How does an antibody grip a row of beta strands where opposite charges sit side by side? The site on this polymer-forming cytoskeletal protein from Flavobacteriaceae mixes arginine, lysine and glutamate with glutamines, glycines and a tyrosine, so a side chain that suits one residue may repel its neighbor.

The target sequence, which may be a single domain, is: MKRDKKLDSSSIQNIISPSTRVKGDFSSNGDIRVDGYLEGTVKTSGKVVVGKDGQIVGKLECTSAYFEGAFQGEMKIENTLTLKASAKIEGDVVTEKLMVEPGAIFNVSCVMKSTVKDLKGDAKTQKTA

The starting antibody Fv is: VH: QVQLQESGPGLVKPSETLSLTCTVSGFSIAISIIHWVRQAPGKGLEWLGVIYPNGDTEYNTPFTSRLTISVDTSKNQFSLKLSSVTAADTAVYYCARQYYTSLAHWGQGTLVTVSS VL: EIVLTQSPDFQSVTPKEKVTITCRASQSVGSDLHWYQQKPDQSPKLLIKHASTLQSGIPSRFSGSGSGTDFTLTINSLEAEDAATYYCQQSYTSPPTFGQGTKLEIK

In silico complex, binder last:
């Protein structure tokens, strides 16, 4: 019924289990769920979901991201970044839309992409110390 | 601002357990990845281990049987215990906070001398 | 484990000169190589992250380059306060490892 190669990447999930630690680059066209630890560059045209016990450290590039867990580093989100109450984010964020539940920790420099559209602006993505 | 401070006894007798704490502030301990690194007098840097936010640890191979790294989130403290010490364990001990993949913030270090 | 070998071990340098320190990894570490400065009786300080990215607050006379196995730290126009020991460190694979260090002194 369903498992042919024509299915888009949303029918194939990439899952990092809670007890798994990965160091390296992870690229995909599909959705990624992180319930463990992932250090490096994560890049996908899909969505990224970080569960309550999950953490990404490094660089994240994706279309939309949903966090119950932790992040440290730089993220570039094409559309929507959603932070649930348990989320803990530190670093630099670029996103079009940001949705934050009460309780989330959000210690970031954040640039809202929808206001810039990169009109040759002078916006910088680096964090000010 | 981010701060880390190591503390503990400066003198430990051979065969006993070296015990240190790293008190932290200026960042969320709940997402923090903390490394321990030591430096024998006049020598280079030696990585000891790391603790992740979920409490998981990784230890450098020579230390797997003697080293314990832990966290007390209620006290904003990380701890290092090294059992069965010898003179070879005399060193300055550092805790350091990982940001992205590098060790961006270091404590001042504390010298531990192993001597009878 | 990945061995990092720095060159030189020691260098005596005249102020205002360009200084080059190299770090060679026993196998590829991609760009996951970092440089630290340690002055006498101080803790290490991050200078360069990810091979070439200057850490905030570090003077622009410092730069890093390389990828894979061969990396270089460059100090353009050495200042007196740059006398220190410099370490490379890889974070590509566990355990993270440090080079043996390069000590710079002022002539």
């Amino acid at each position: 019924m369903k498992r042919d190669k024509k299915l888009d990447s949303s029918s194939i999930q990439n899952i990092i289990s809670p007890s798994t630690r990965v160091k390296g680059d992870f690229s995909s066209n599909g959705d990624i769920r992180v319930d463990g630890y992932l250090e490096g560059t994560v890049k996908t045209s899909g969505k990224v979901v970080v569960g309550k016990d999950g953490q990404i450290v490094g660089k994240l590039e994706c279309t939309s991201a949903y966090f119950e867990g932790a992040f440290q580093g730089e993220m570039k989100i094409e559309n929507t970044l959603t932070l649930k109450a348990s989320a803990k984010i530190e670093g630099d964020v670029v996103t079009e839309k940001l949705m934050v539940e009460p309780g989330a920790i959000f210690n970031v420099s954040c640039v809202m992409k929808s206001t810039v559209k990169d009109l040759k602006g002078d916006a910088k993505t680096q964090k000010t110390a | 601002q981010v701060q880390l401070q190591e503390s503990g006894p400066g003198l430990v007798k051979p065969s006993e357990t070296l015990s240190l704490t790293c008190t932290v502030s200026g960042f969320s301990i709940a997402i923090s990845i903390i490394h321990w690194v030591r430096q024998a007098p006049g020598k280079g840097l030696e990585w000891l281990g790391v603790i992740y936010p979920n409490g998981d640890t990784e230890y450098n191979t020579p230390f797997t049987s003697r080293l314990t790294i832990s966290v007390d989130t209620s006290k904003n403290q990380f701890s290092l215990k090294l059992s069965s010490v010898t003179a070879a364990d005399t060193a300055v001990y550092y805790c350091a906070r990982q940001y992205y993949t590098s060790l961006a913030h270091w404590g001042q270090g504390t010298l531990v001398t192993v001597s009878s | 484990e990945i061995v990092l070998t720095q060159s030189p071990d020691f260098q005596s340098v005249t102020p205002k000169e360009k200084v080059t320190i190299t770090c060679r990894a026993s196998q590829s570490v991609g760009s996951d190589l970092h440089w630290y400065q340690q002055k006498p009786d101080q803790s290490p300080k991050l200078l360069i992250k990810h091979a070439s990215t200057l850490q905030s607050g570090i003077p622009s006379r410092f730069s890093g380059s390389g990828s894979g196995t061969d990396f270089t730290l460059t100090i353009n126009s050495l200042e007196a306060e740059d006398a220190a020991t410099y370490y490379c460190q890889q974070s590509y694979t566990s355990p993270p490892t440090f080079g043996q260090g390069t000590k710079l002194e002022i002539k």

All structures and binding changes here come from computation, and none has been measured. H: and L: mark the antibody's heavy and light chains, target residues have no prefix, and numbering is sequential along each chain. Each candidate is built on and compared with the baseline, the best design so far.

Problem: What does H:Y52T/L:Y92F do to the starting design?

Solution: Computed binding goes down sharply. H:Y52 rests against R21 and Y37 in the baseline, while L:Y92 has no steady contact. The candidate cannot be placed reliably on the target, so the lost heavy-chain ring is only a suspect.

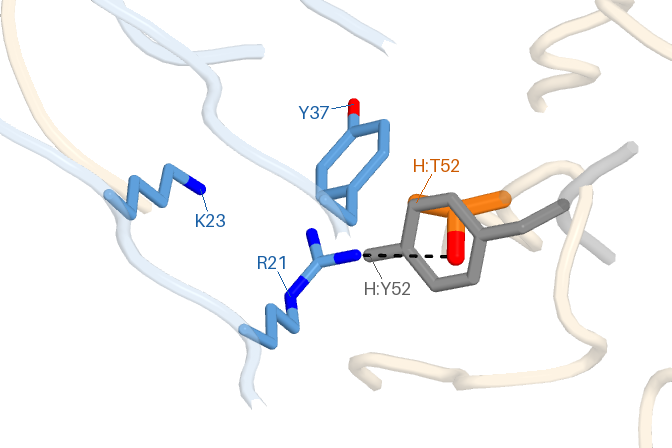
H:Y52T near R21, K23 and Y37, with the old side chain gray, the new one orange and target residues blue. Throughout, dashed lines are the polar contacts of just the one model drawn; a bond that most other predictions lack is treated as absent in the text.

Problem: How does H:D56G/H:R97S/H:T101G fare?

Solution: The predicted effect is neutral, and the baseline stays. The salt bridges from H:D56 to R21 and H:R97 to E90 disappear, as do the contacts of H:T101 and H:Q98 with E39. The contacts do not explain why so much loss costs so little.

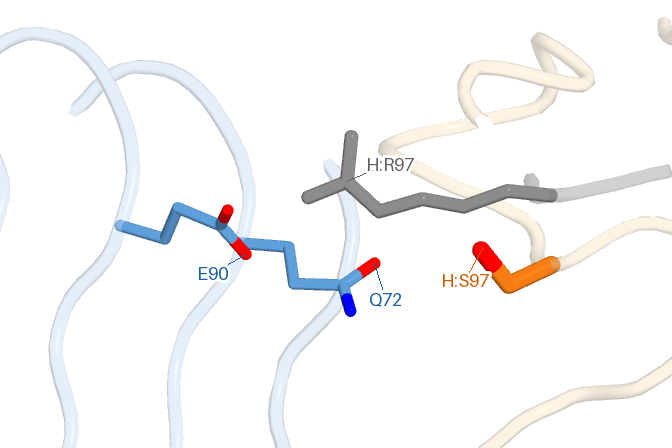
H:R97S beside Q72 and E90.

Problem: What follows from H:F27G/H:N54S?

Solution: Computed binding holds level, so neither mutation is kept. H:F27 only grazes E90, H:N54 has no steady partner, and neither replacement engages the target. There seems to be little to lose here.

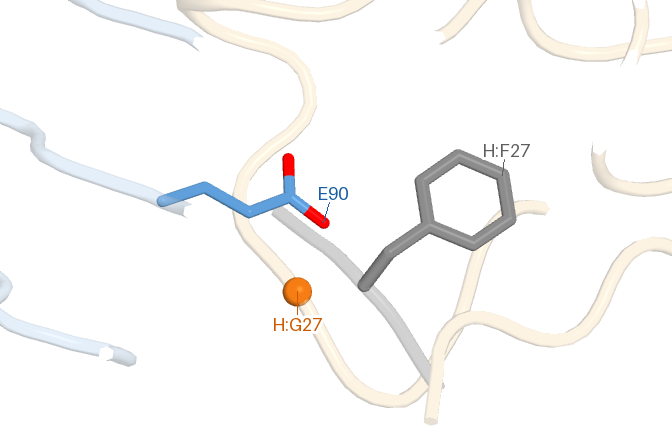
H:F27G next to E90.

Problem: What happens with H:D56Y/H:Y99S?

Solution: The predicted effect is strongly negative, with no dependable model of the complex. The mutations remove the charge paired with R21 and the ring lying against Q72. Since glycine was tolerated at H:56, the likelier causes are tyrosine's bulk there or the loss of H:Y99.

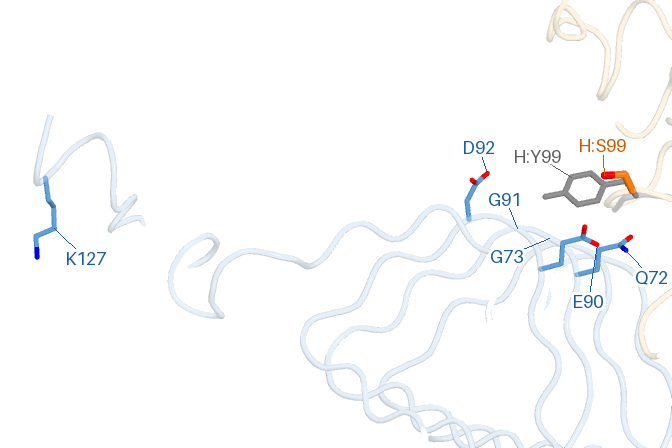
H:Y99S among Q72, G73, E90 and G91.

Problem: Where does H:S28D/H:A30S take the design?

Solution: Computed binding goes up, and this candidate becomes the baseline. Previously, H:S28 brushes K88 and H:A30 leans on it. Now H:D28 forms a salt bridge with that lysine and H:S30 a hydrogen bond. Oxygen partners for its charged amine plausibly explain the gain, though contacts also shift around Q72 and E74, and neither mutation is tested alone.

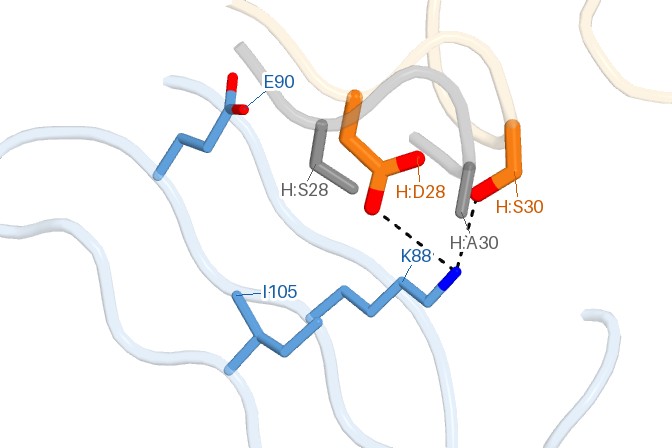
H:S28D/H:A30S around K88, E90 and I105.

Problem: What is the effect of H:I31K/H:Y100H?

Solution: The predicted effect is negative. H:K31 keeps the backbone hydrogen bond to Q55 and the contact with A70, but loses isoleucine's packing against Q72, K88 and E90. The bond from H:S30 to K88 also goes. H:H100 gains hydrogen bonds to G58 and Q72, which apparently fail to compensate.

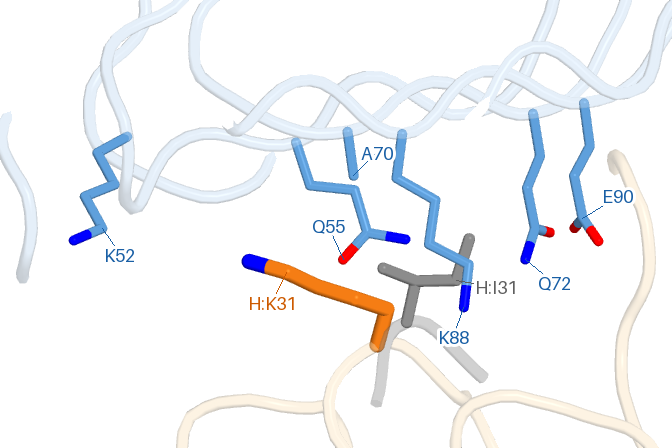
H:I31K with Q55, A70, Q72, K88 and E90.

Problem: How does H:Y100L/L:S91I compare with the baseline?

Solution: Computed binding drops steeply, and no trustworthy pose emerges. H:Y100 lies against G58 and E74 and hydrogen-bonds to the latter, which a leucine side chain cannot do. L:S91 only skims K23, but a larger isoleucine there could also contribute.

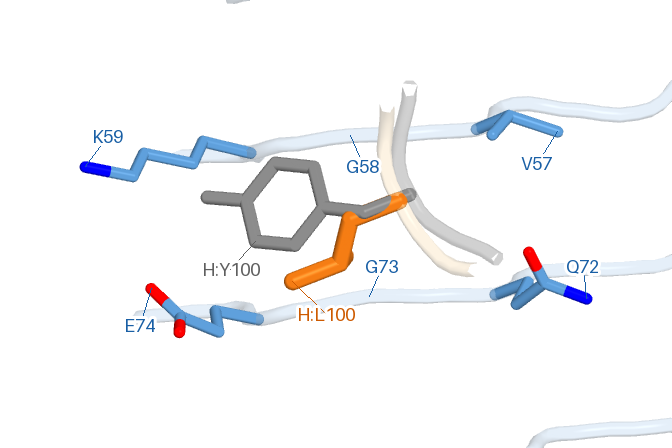
H:Y100L near G58, Q72, G73 and E74.

Problem: What comes of H:S30G/H:I33P/H:E58D?

Solution: Computed binding is essentially unchanged, and the baseline stands. Glycine gives up the hydrogen bond to K88, proline takes over isoleucine's contact with Y37, and the shorter H:D58 hardly reaches R21, glutamate's salt-bridge partner. New contacts, including a hydrogen bond from H:S32 to Q72, may offset the losses.

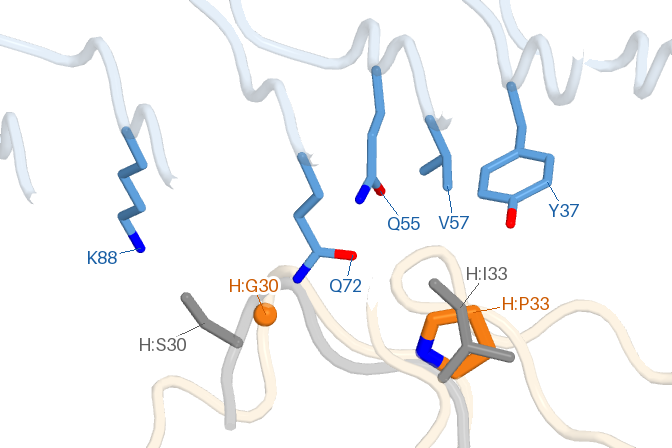
H:S30G/H:I33P with Y37, Q72 and K88.

Problem: What does H:I33Y/L:S91W do?

Solution: A large negative effect is predicted. Both mutations introduce big rings, one where H:I33 meets Y37 and one near K23. Crowding is a reasonable guess, but the modelled complex is too uncertain to show it.

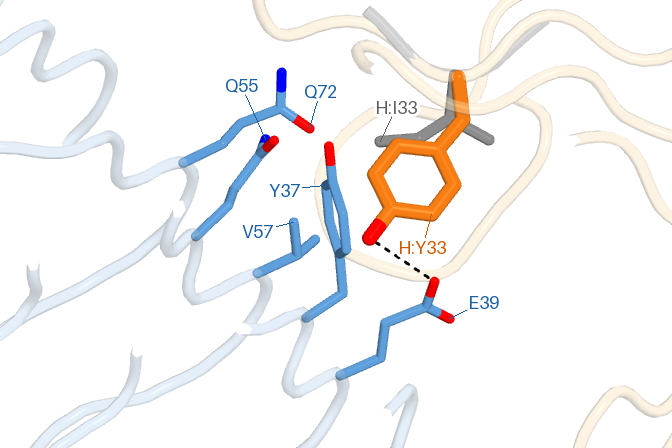
H:I33Y beside Y37, E39 and V57.

Problem: How does the design respond to H:E58R/H:Q98Y?

Solution: Computed binding goes far down. Arginine at H:58 replaces a salt bridge to R21 with a nearby like charge. H:Y98 still hydrogen-bonds to E39, as glutamine does, so repulsion looks the likelier cause, although H:T101 also loses its contact with E39.

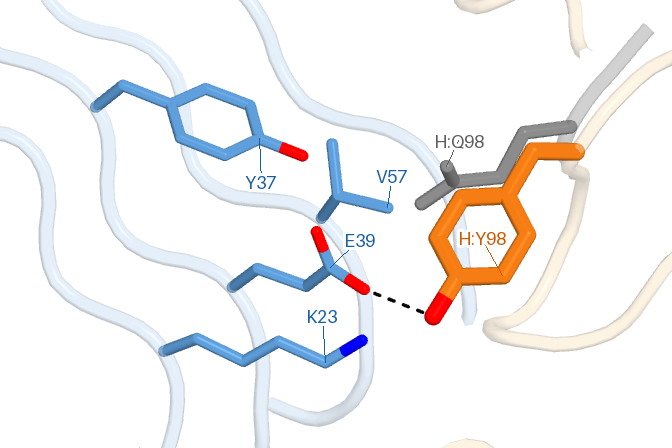
H:Q98Y near K23, Y37 and E39.

Problem: What about H:I33P/H:E58D/L:Y92H?

Solution: The predicted effect is positive, and all three mutations enter the baseline. H:P33 keeps the contact with Y37, H:D58 only brushes R21, and L:H92 comes just within reach of K23. Elsewhere, hydrogen bonds form from H:N54 to the P18 backbone and from H:Q98 to Y37, while H:I31 loses some packing.

The same two heavy-chain mutations were neutral alongside H:S30G. Keeping H:S30, adding L:H92, or both may therefore make the difference.

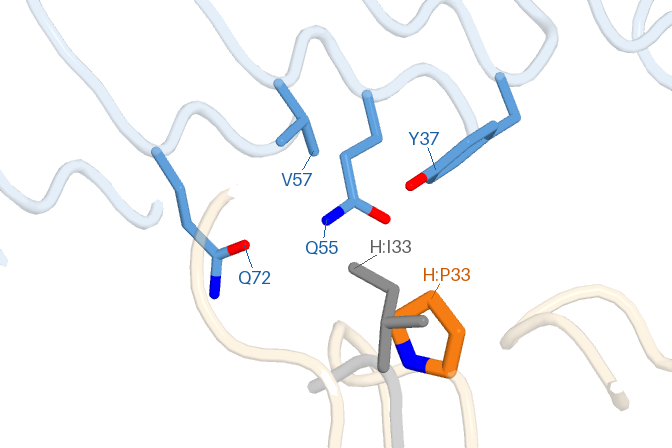
H:I33P with Y37, Q55 and V57.

Problem: What results from H:N54K/L:S94N?

Solution: Computed binding rises, and both mutations are carried forward. H:K54 trades asparagine's bond to P18 for one to the D53 backbone and lies along G36. L:N94 packs against K23 and hydrogen-bonds to it, where serine makes only glancing contact. Extra reach may help at either position.

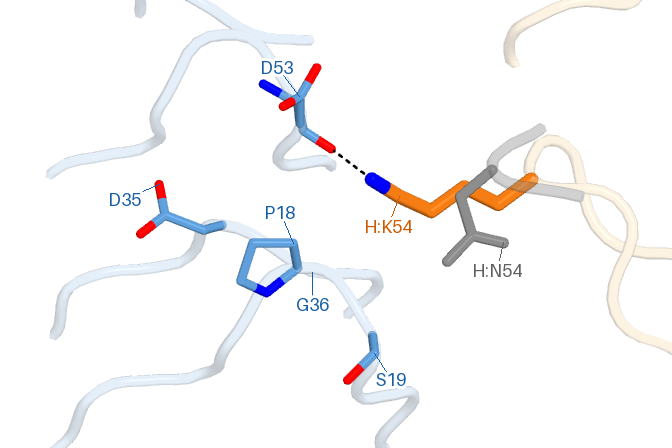
H:N54K among P18, G36 and D53.

Problem: How does H:Y52R/H:Y99N turn out?

Solution: The predicted effect is heavily negative. H:R52 still meets Y37 but loses tyrosine's contact with R21, an unwelcoming neighbor for another positive charge. H:N99 scarcely reaches Q72, whereas tyrosine covers both Q72 and E90. Either lost ring could matter.

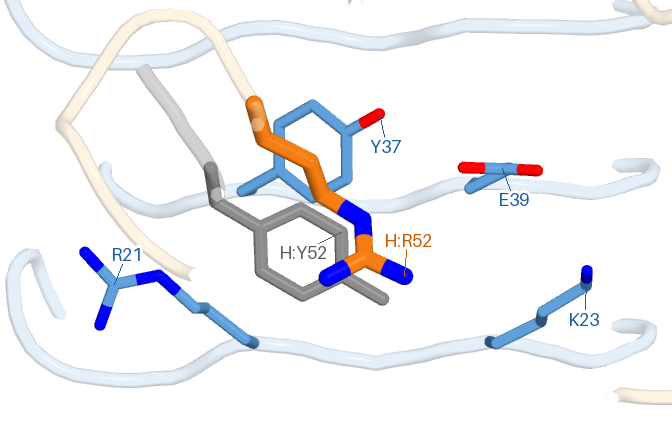
H:Y52R beside R21, K23, Y37 and E39.

Problem: What happens with H:I31E/H:Y52R/H:D58Q?

Solution: Computed binding falls a long way, leaving no reliable pose. In the current baseline, H:I31 sits against Q55, A70 and Q72, H:Y52 spans R21 and Y37, and H:D58 now makes a salt bridge to R21. Adding a positive charge near R21 while removing a negative one probably hurts, as may putting a charge at H:31.

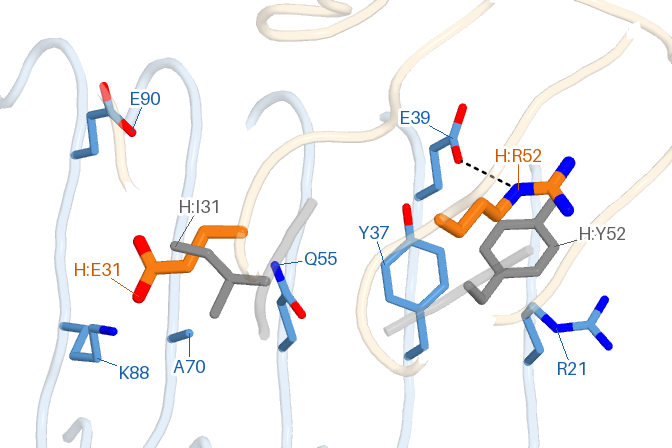
H:I31E/H:Y52R with R21, Y37, Q55 and A70.

Problem: Where does H:Q98K/H:Y100L lead?

Solution: The predicted effect is large and negative. H:K98 turns a hydrogen bond with E39 into a salt bridge, but also approaches the like-charged K23. H:L100 retains only G73 of tyrosine's partners, losing G58 and E74. Both candidates containing H:Y100L fare badly, which implicates it without isolating it.

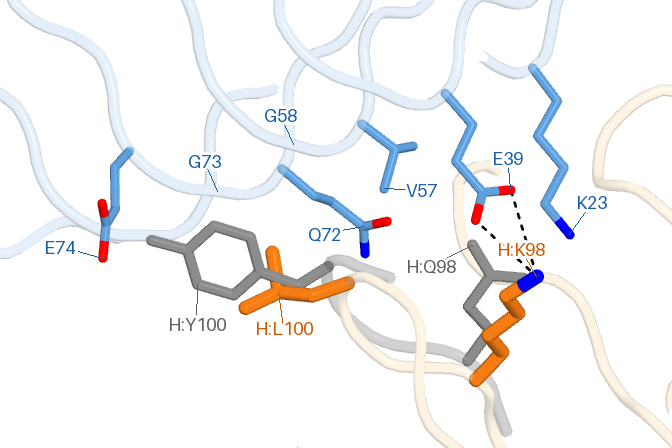
H:Q98K/H:Y100L near K23, E39, G58, G73 and E74.

Problem: What is the effect of H:Y52F/H:K54F?

Solution: Computed binding goes down. H:F52 preserves the packing against R21 and Y37. H:F54 joins it there, abandoning G36 and the hydrogen bond to the D53 backbone. That lost bond is a plausible cause, though a role for the H:Y52 hydroxyl cannot be excluded.

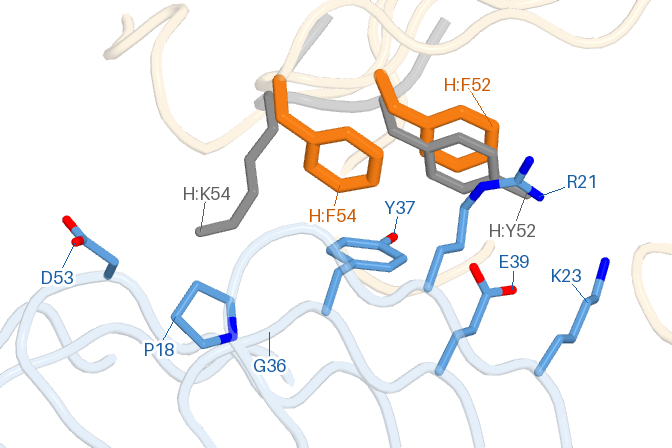
H:Y52F/H:K54F around R21, G36, Y37 and D53.

The best design overall carries H:S28D/H:A30S/H:I33P/H:N54K/H:E58D/L:Y92H/L:S94N. Its computed binding is far above that of the start, and its interface is predicted with confidence.

Its sequence is: VH: QVQLQESGPGLVKPSETLSLTCTVSGFDISISPIHWVRQAPGKGLEWLGVIYPKGDTDYNTPFTSRLTISVDTSKNQFSLKLSSVTAADTAVYYCARQYYTSLAHWGQGTLVTVSS VL: EIVLTQSPDFQSVTPKEKVTITCRASQSVGSDLHWYQQKPDQSPKLLIKHASTLQSGIPSRFSGSGSGTDFTLTINSLEAEDAATYYCQQSHTNPPTFGQGTKLEIK

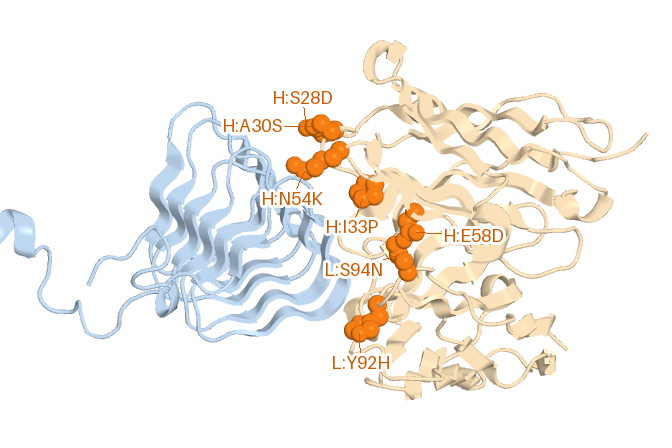
The whole final complex, with the target pale blue, the antibody pale orange and side chains that differ from the start as orange spheres.

For this target, the predictions favor aromatic packing surrounded by well-matched polar groups. Tyrosines appear to carry the packing: H:Y52 against R21 and Y37, H:Y99 against Q72 and E90, and H:Y100 over G58, G73 and E74. Nonpolar side chains complete it, with isoleucine at H:31 and proline or isoleucine at H:33.

Around them, the favored design offers K88 an acid at H:28 and a hydroxyl at H:30, gives K23 an amide at L:94, and reaches the D53 backbone with lysine at H:54. A neutral glutamine at H:98 suits E39, which has K23 close by. Acids at H:56 and H:58 complement R21, although the salt bridges from H:D56 to R21 and from H:R97 to E90 prove dispensable in one candidate.

The predictions disfavor replacing the three tyrosines, placing positive charge close to R21 or K23, charging H:31, and adding bulk at H:33 or L:91. Because every candidate changes several residues at once, each of these preferences is an inference from combinations.